A binder at this site has two chemical demands to meet. The target, a DUF4283 domain-containing protein from Fagaceae, offers β-strand edges that need hydrogen-bond partners, while beside them lie aromatic and aliphatic side chains that need a nonpolar cover. Charged loops ring the area. Every structure and binding effect described here is a computed prediction, not a measurement.

The target sequence: MEDLTRHWNCLSLPEREDNGFTVSKEGSHKVLFVFDNKEDVDCILSGEPWSSDKNLVVLERYERQTPLDDLKFDKVTFWVQVHNIPIGHRSKSVAEDICEAIGRVDRSTKALDNEGGSYVRVRVSMDVYQPVCRGRVVTFEEGGKTWVSFRYERLPNICYWCGCFNHDDMDCNIWIQSKGTLRAEDQQYGSWIRAIQQGPARKSVVRVSGICEDKVENMSIRRRRESKSSPVAETMPKSKPVS

The starting design, a 67-residue minibinder: MEREILVAKMLPTEGSLLKLRKSDKYGSGVSEEEMKSFSPTTRRFVKEVYRVFREENLEEAKALAAQ

Predicted complex (target, then binder):
């Protein structure tokens, strides 16, 4: 059966027949997606993380002039929920500063996209070969130390022994070397690290005709500059999520 | 003319191809409501990622079992 779709493209029909991209395999475990336009690529990257069978799928832009084997597949971007910031300090900028400990923070997100009520959402590009960070100790100017915890939206499988993406519990060196003497309560991670996604309508952005949202009624709050402290390099065992 | 290339790689679960057991969801990790909110191209991308990597995992599992 002939493919009439290709003949239509050759005939200069009124608009493109969008399948949007073509798919090909190049080498073991690598799949190329060749897109017709950049906007689709940007949209897909903004929707990270992606997974297949709960395993993380890492994406990287590729330039045809470089060898495919030069790609590192070492970065993925998450929405990270930052919990337990005291209400007097709970802001986009404070949460973003806190997240510098776990990756490259995308500060260009809109304030409405960062709102989560009792938590703040931060867009963070993370190294996939580092364990997922559970939280950090933060010292706020007027108070003592506070444990700020991280929960990850759409988190693929991670090893609950060590927090890595590249193996599961049964293949972890910690578990294997224990020879069965560890129990589940010894795990440093659990399902509590996962954020509960509230639903697709969390964005309440209403396009206001002819007006830039960032300019409208926006002088609302002057935030004091907060002193940041380096995280204390200690993992606090997090026995289970509170909520 | 101006084509953009994304390369996808799934981080393998070491030694766990035989652990392709049933899970709570079929593996895209995308809810029905999220799927409805995506552009047609993004929806196709999600489905193709799932299809391609599932086929590859099944091929590897078959090859391993044949040894």
């Amino acid at each position: 059966m002939e493919d009439l779709t290709r003949h239509w493209n050759c005939l200069s029909l009124p608009e493109r027949e969008d399948n949007g991209f073509t798919v090909s395999k190049e080498g073991s475990h690598k799949v190329l997606f060749v897109f017709d336009n950049k906007e689709d690529v940007d949209c897909i990257l903004s929707g990270e993380p992606w997974s297949s069978d709960k395993n993380l799928v890492v994406l990287e832009r590729y330039e045809r002039q470089t060898p495919l084997d030069d790609l590192k597949f070492d970065k993925v971007t998450f929405w990270v929920q930052v919990h337990n910031i005291p209400i007097g300090h709970r802001s986009k900028s404070v949460a973003e500063d806190i997240c510098e400990a776990i990756g490259r923070v995308d500060r260009s997100t809109k304030a409405l996209d960062n709102e989560g009520g009792s938590y703040v959402r931060v867009r963070v590009s993370m190294d996939v070969y580092q364990p997922v960070c559970r939280g950090r100790v933060v010292t706020f100017e007027e108070g003592g130390k506070t444990w700020v915890s991280f929960r990850y939206e759409r988190l693929p499988n991670i090893c609950y022994w060590c927090g890595c993406f590249n193996h599961d519990d049964m293949d972890c060196n910690i578990w294997i070397q224990s020879k069965g003497t560890l129990r589940a309560e010894d795990q440093q991670y659990g399902s509590w690290i996962r954020a509960i996604q509230q639903g697709p309508a969390r964005k309440s952005v209403v396009r206001v005709s002819g007006i830039c949202e960032d300019k409208v009624e926006n002088m609302s709050i002057r935030r004091r500059r907060e002193s940041k402290s380096s995280p204390v390099a200690e993992t606090m065992p997090k026995s289970k999520p509170v909520s | 003319m101006e084509r953009e290339i994304l390369v996808a790689k799934m981080l393998p679960t070491e030694g766990s191809l035989l652990k392709l057991r049933k899970s709570d969801k079929y593996g895209s990790g995308v809810s029905e409501e999220e799927m409805k909110s995506f552009s047609p191209t993004t929806r196709r991308f999600v489905k193709e990622v799932y299809r391609v990597f599932r086929e590859e995992n099944l091929e590897e599992a078959k090859a391993l079992a044949a040894q």

The binder threads its first strand between two target strands and lays its third helix over target Phe21, Phe33 and Trp50. Each design is made from the current lead and compared with it, and edits always refer to binder residues.

The first design combines Thr42Trp and Glu59Leu, both in the third helix, and the calculation disfavors it. Thr42 rested against target Trp50. The tryptophan keeps that contact and reaches target Cys43 and Gly47, but neighboring binder Thr41 loses target Phe21, Phe35 and Asp40, so the bulk may disturb the helix's seating. Leu59 finds no steady partner.

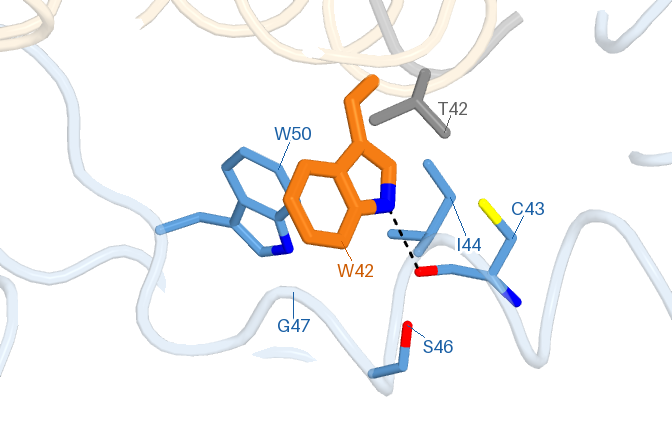
Thr42Trp near target Cys43, Gly47 and Trp50, with the old side chain gray, the new one orange and target residues blue. These views use one predicted model apiece and draw its polar contacts as dashes; only those that persist from model to model count as bonds in the text.

With Thr13His, in the loop after the strand, and Thr41Trp, the modelled interaction gets much weaker. Previously free, position 13 now hydrogen-bonds to target Asn55. Trp41 trades target Phe21 for Cys43 and Ile44, and binder Arg44 loses its bond to the backbone of target Asn19. Crowding at 41 is plausible, though either edit could be responsible.

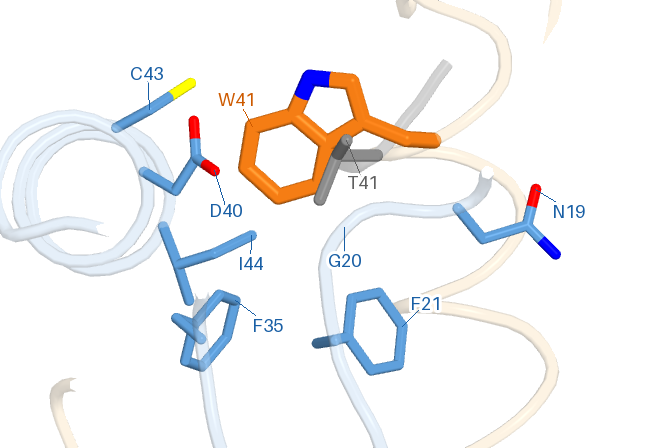
Thr41Trp among target Phe21, Phe35, Asp40, Cys43 and Ile44.

Leu6Met in the strand and Glu60Gln in the third helix leave predicted binding about the same. Methionine retains the backbone pairing with target Phe33 and still lies against Phe35 and Leu45, exchanging Val41 and Arg61 for Leu59. Gln60 hydrogen-bonds to target His29 as glutamate did. Both preserve the essential chemistry, and the starting design remains the current lead.

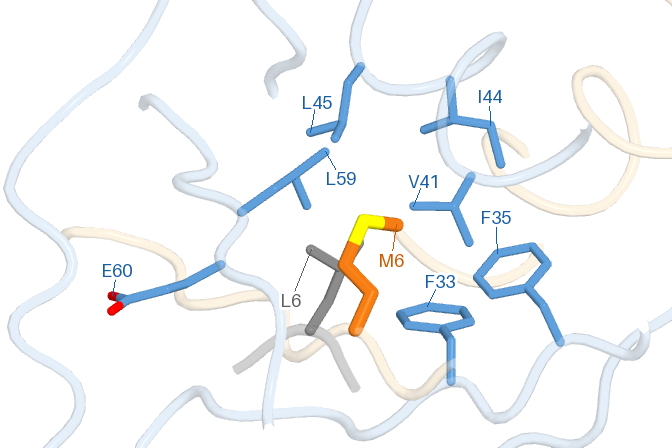
Leu6Met beside target Phe33, Phe35, Leu45 and Leu59.

Next come Glu4Leu in the strand and Arg44Met in the third helix, with no appreciable change in the calculation. Leu4 gives up a salt bridge to target Arg61 but stays paired with the Phe35 backbone. Met44 still covers target Asn19 and Phe21 without arginine's hydrogen bonds. These exposed polar links look dispensable, perhaps because water competes for them.

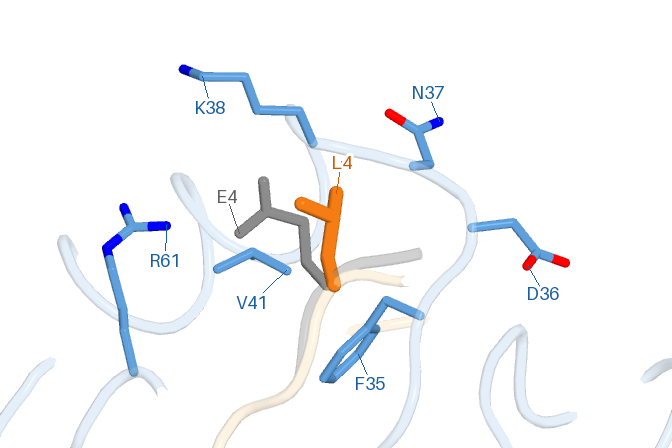
Glu4Leu near target Phe35, Lys38, Val41 and Arg61.

Gly15Thr, in the first helix, together with Thr41Ile leaves the modelled interaction essentially unchanged. Position 15 has no steady partner before or after. Ile41, branched like threonine, keeps target Phe21 and Asp40 and swaps Phe35 for Asn19.

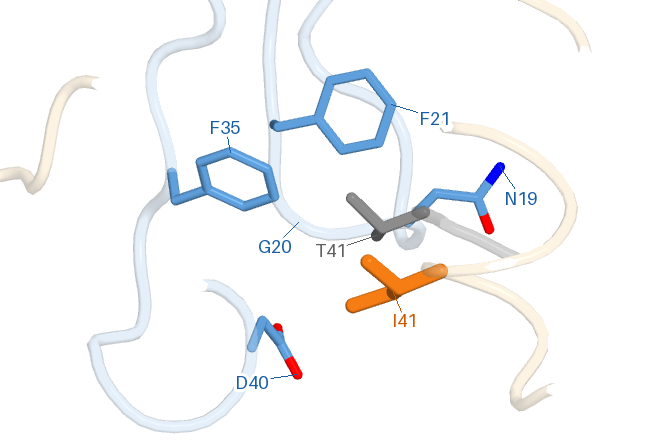
Thr41Ile beside target Asn19, Phe21, Phe35 and Asp40.

Met10Gln, at the strand's end, and Tyr50Thr, in the third helix, are predicted to boost binding. Methionine lay against target Ser52, Asn55 and Val57. Glutamine stays by Asn55 and hydrogen-bonds to the Ser52 backbone, which may suit this polar turn better. Position 50 only grazes the target with either residue. Both edits enter the current lead.

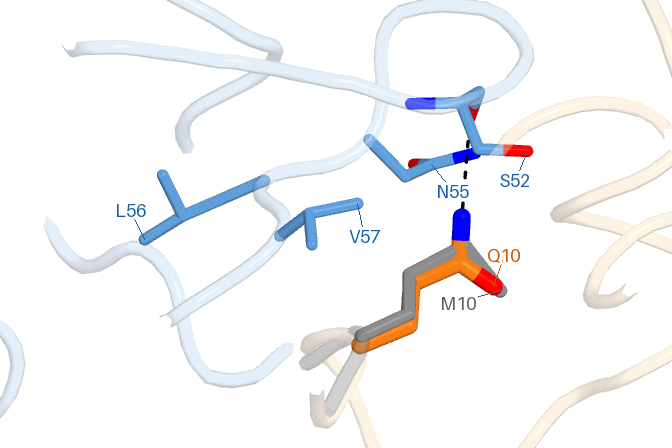
Met10Gln near target Ser52, Asn55 and Val57.

The pairing of Ile5Gln in the strand with Pro12Trp just beyond it is disfavored by the calculation. Gln5 keeps its backbone bond to target Tyr62 but loses Arg64 and sets an amide against nonpolar Leu32 and Val34. Trp12 leaves target Asn166 and His167 for Asn55. Either the polar mismatch or the loss of proline's rigidity could explain the decline.

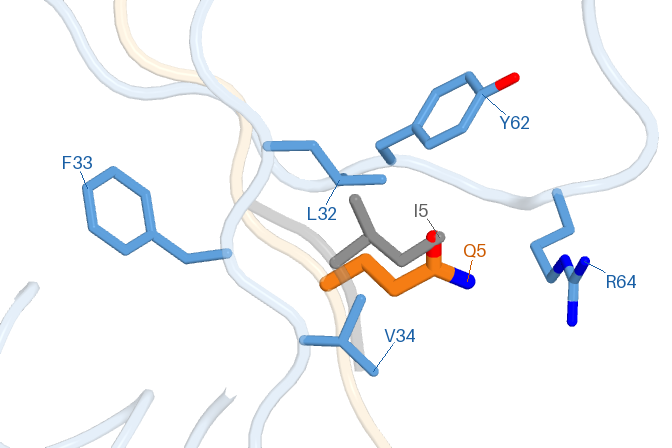
Ile5Gln among target Leu32, Val34, Tyr62 and Arg64.

When Gly27Asp, in a loop, accompanies Val52Ile, in the third helix, the modelled interaction gets stronger. Gly27 hardly met the target in the current lead, whereas aspartate forms a salt bridge to target Lys54 and its backbone bonds to Asp53. Ile52 covers target Val31 as valine did. A better-anchored loop is a reasonable inference, and both edits are carried forward.

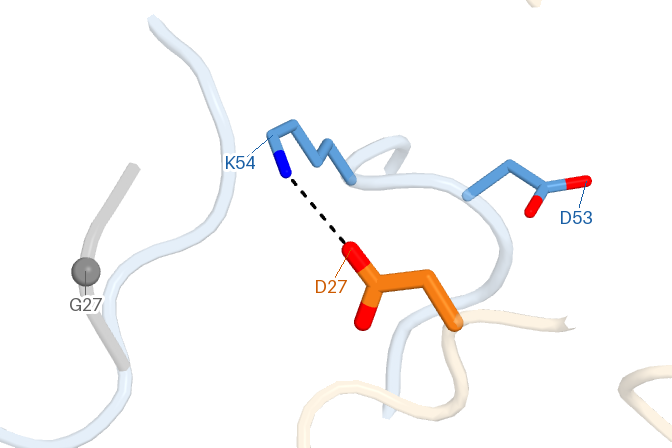
Gly27Asp beside target Asp53 and Lys54, with the old binder laid onto the new pose.

Leu20Ser, in the loop after the first helix, and Thr41Val are predicted to diminish binding. Serine loses leucine's faint touch on target Asp53. Val41 keeps target Phe21, Phe35 and Asp40, exchanging Asn19 for Gly20. These small changes explain little, although binder Gln10 also loses its bond to target Asn55.

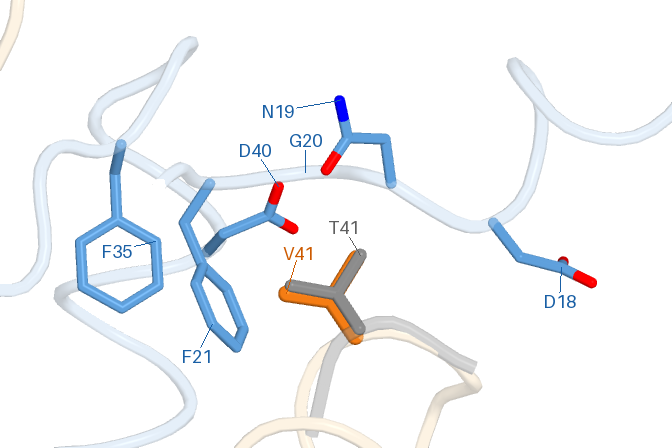
Thr41Val near target Gly20, Phe21, Phe35 and Asp40.

The calculation disfavors Arg3Lys, just before the strand, combined with Leu20Phe. Lys3 loses target Phe35 but gains a salt bridge to Asp36, and Phe20 settles against target Asp53. Elsewhere, binder Thr13 lets go of target His167 and its hydrogen bond to Asp168. Leu20 may help shape the binder around this loop, though neither replacement is tested alone.

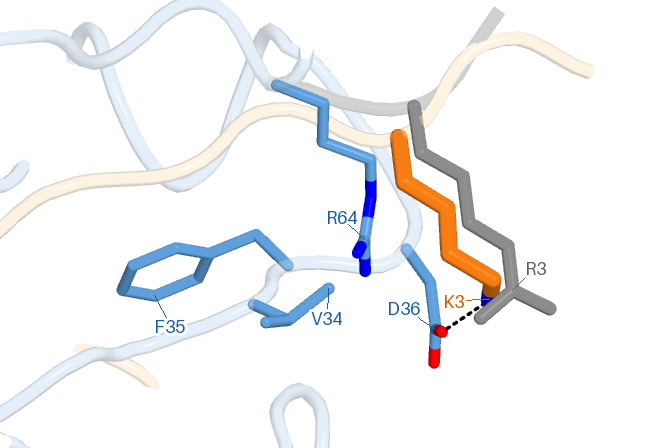
Arg3Lys beside target Val34, Phe35 and Asp36.

Gly15Arg and Ser16Met, neighbors in the first helix, make little difference to predicted binding. The old residues hydrogen-bonded through their backbones to target Asp168, and serine also bonded to Asn55. Now Arg15 leans on target Asp168 and Met16 on Asp53 and Asn55, so added surface contact may offset the lost bonds.

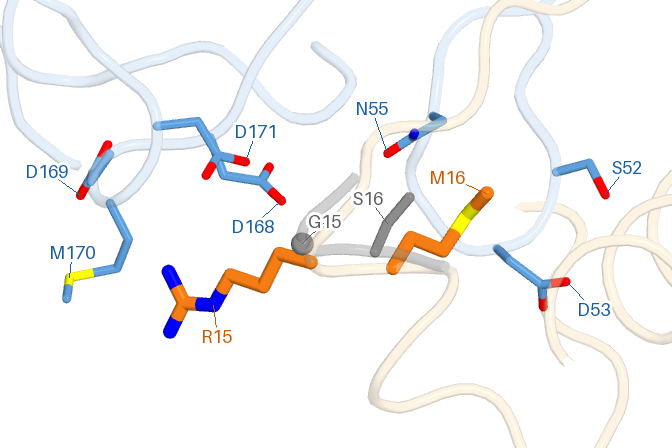
Gly15Arg and Ser16Met near target Asp53, Asn55 and Asp168.

With Asp27Tyr in the loop and Glu48Trp in the third helix, the modelled interaction holds steady. Tyr27 loses the salt bridge to target Lys54 but lies against it and keeps the backbone bonds to Asp53, suggesting that charge is not essential here. Trp48 extends from target Phe21 to Val23 and Phe33 without a net gain.

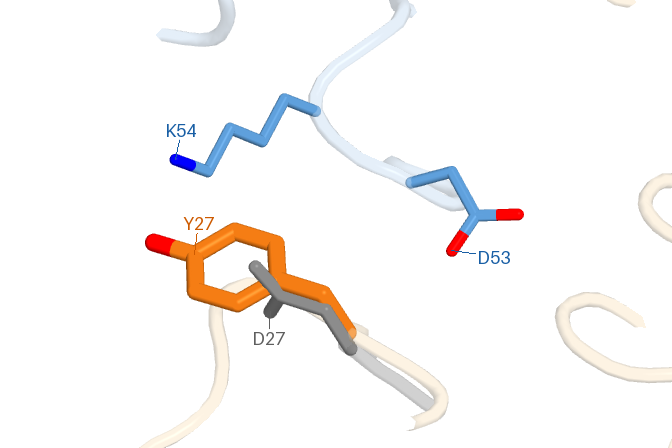
Asp27Tyr beside target Asp53 and Lys54.

Leu20Arg and Lys25Arg in the loop, plus Pro40Glu in the third helix, weaken the modelled interaction. All three positions only skimmed the target, and none gains a firm partner. The binder shifts, and Thr13 again loses its bond to target Asp168. The cause may be indirect, through the binder's own shape.

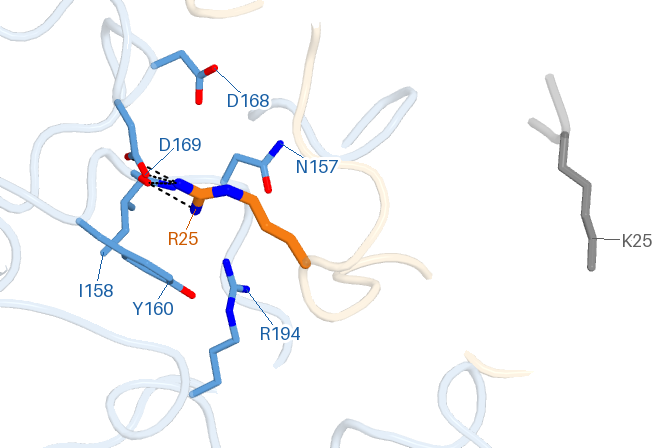
Lys25Arg with target Asn157, Asp168 and Arg194, the old binder laid onto the new pose.

Thr42Asp, Phe45Leu and Arg51Ala, all in the third helix, are strongly disfavored by the calculation. Phe45 spanned target Phe21, Phe33, Ile44, Trp50 and Leu59, but leucine reaches only Phe33 and Ile44. Asp42 puts a charge against target Trp50, Ala51 loses target Trp8, and the binder shifts. An underfilled, more polar core is the likely cost, although the edits cannot be separated.

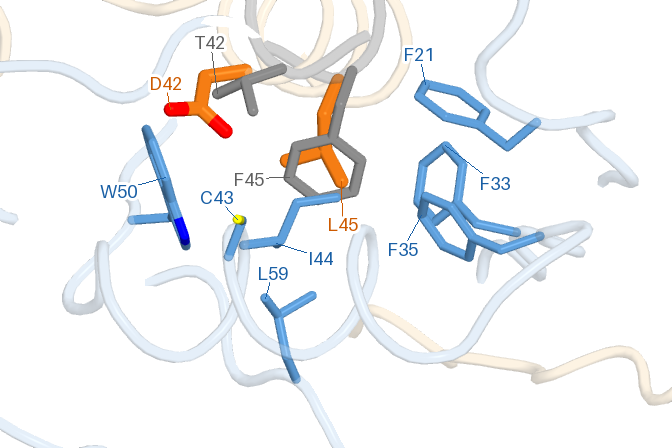
Phe45Leu and Thr42Asp among target Phe21, Phe33, Ile44, Trp50 and Leu59.

Gln10His in the strand, Ser28Leu in the loop and Lys47Leu in the third helix together are favored by the calculation. Histidine keeps glutamine's hydrogen bonds to the target Ser52 and Asn55 backbones while adding ring contact with Ser52 and Val57. Lys47 only brushed target Trp8, whereas leucine nestles against it and Leu4. Position 28 remains marginal. Added burial without sacrificing those bonds may explain the gain, and all three join the current lead.

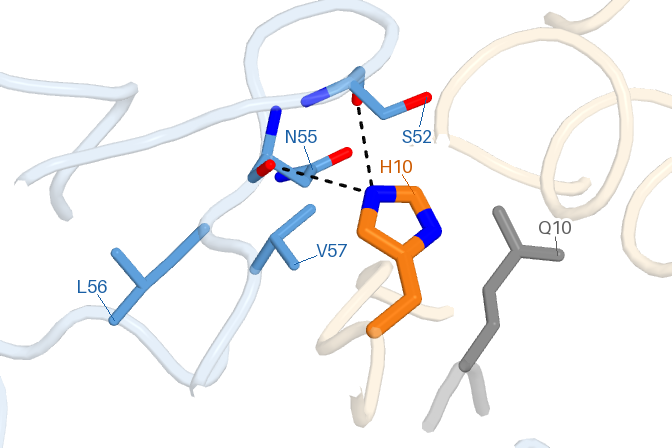
Gln10His near target Ser52, Asn55 and Val57.

Ile5Trp in the strand and Val49Ile in the third helix bring no clear change in predicted binding. Trp5 meets the same target residues as isoleucine, Leu32, Val34, Tyr62 and Arg64, and position 49 stays on target Phe33 and Val57. Both sites seem to accept larger nonpolar groups.

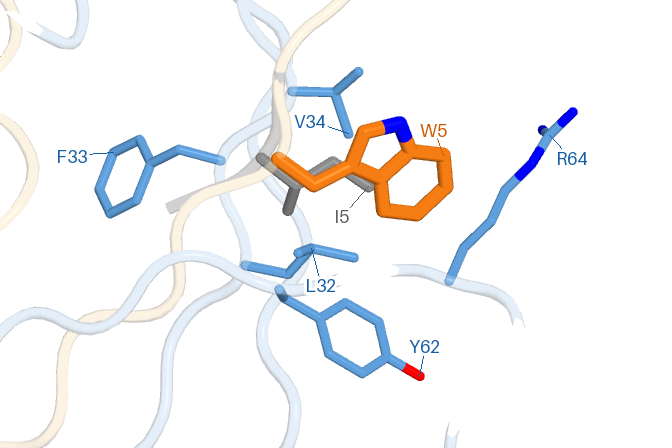
Ile5Trp among target Leu32, Val34, Tyr62 and Arg64.

After Val7Ala in the strand and Tyr26Leu in the loop, the modelled interaction is about as strong as before. Alanine loses target Leu32, Tyr62, Leu68 and Leu71, retaining Phe73 and the backbone bond to Glu60. Leu26 loses target Leu4. The contacts do not explain why this costs so little.

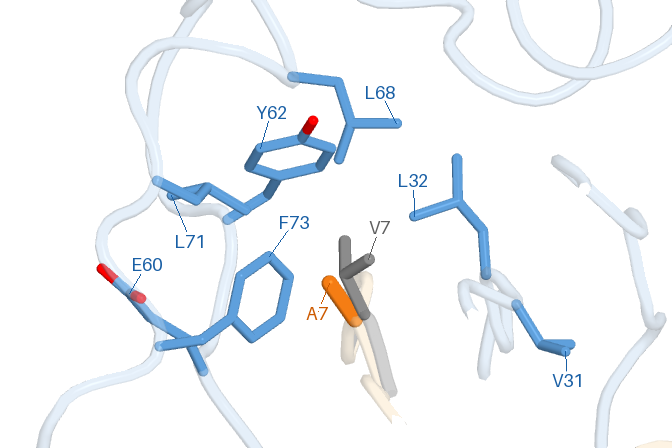
Val7Ala near target Leu32, Glu60, Tyr62, Leu68, Leu71 and Phe73.

Leu6Asp in the strand and Phe45Pro in the third helix are predicted to diminish binding sharply. No reliable arrangement of the complex emerges, so new contacts cannot be assigned. Aspartate would bury a charge where leucine met target Phe35, Ile44 and Leu45, while proline would remove the central aromatic ring and disrupt the helix. Either could be enough.

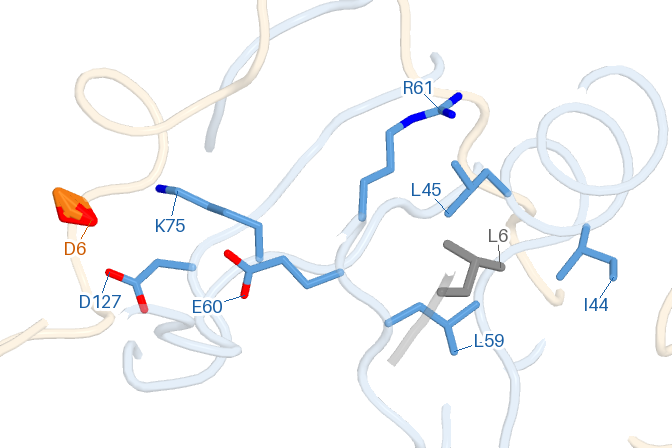
Leu6Asp near target Ile44, Leu45 and Leu59, with the variant laid onto the earlier design's pose.

The best design overall carries Met10His, Gly27Asp, Ser28Leu, Lys47Leu, Tyr50Thr and Val52Ile. It has a confidently modelled interface and is predicted to bind far better than the start.

Its sequence: MEREILVAKHLPTEGSLLKLRKSDKYDLGVSEEEMKSFSPTTRRFVLEVTRIFREENLEEAKALAAQ

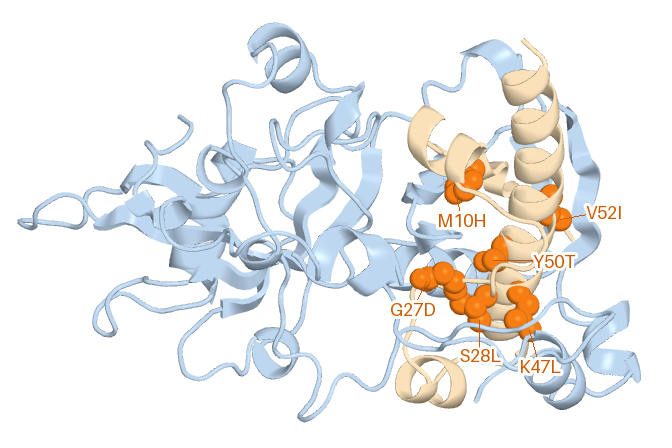
The final complex, with the target pale blue, the binder pale orange and side chains that differ from the start shown as orange spheres.

The predictions favor a binder whose residues 4 to 11 pair with the target's strands, with nonpolar side chains at 5 and 6, and whose third helix places Phe45 in the target's aromatic patch. Around that core, they favor a hydrogen-bonding residue such as histidine at 10, backbone bonds from 27 to target Asp53, leucine at 47 against target Leu4 and Trp8, and aliphatic residues at 49 and 52. Because edits came in groups, these individual preferences remain inferences.

The calculations argue against charge at 6 or 42, tryptophan at 41 or 42, shrinking Phe45 or turning it into proline, and replacing Leu20. Extra contacts alone do not reliably improve predicted binding. What the models favor is an intact strand pairing and a well-filled nonpolar core, with polar groups placed where the target can answer them.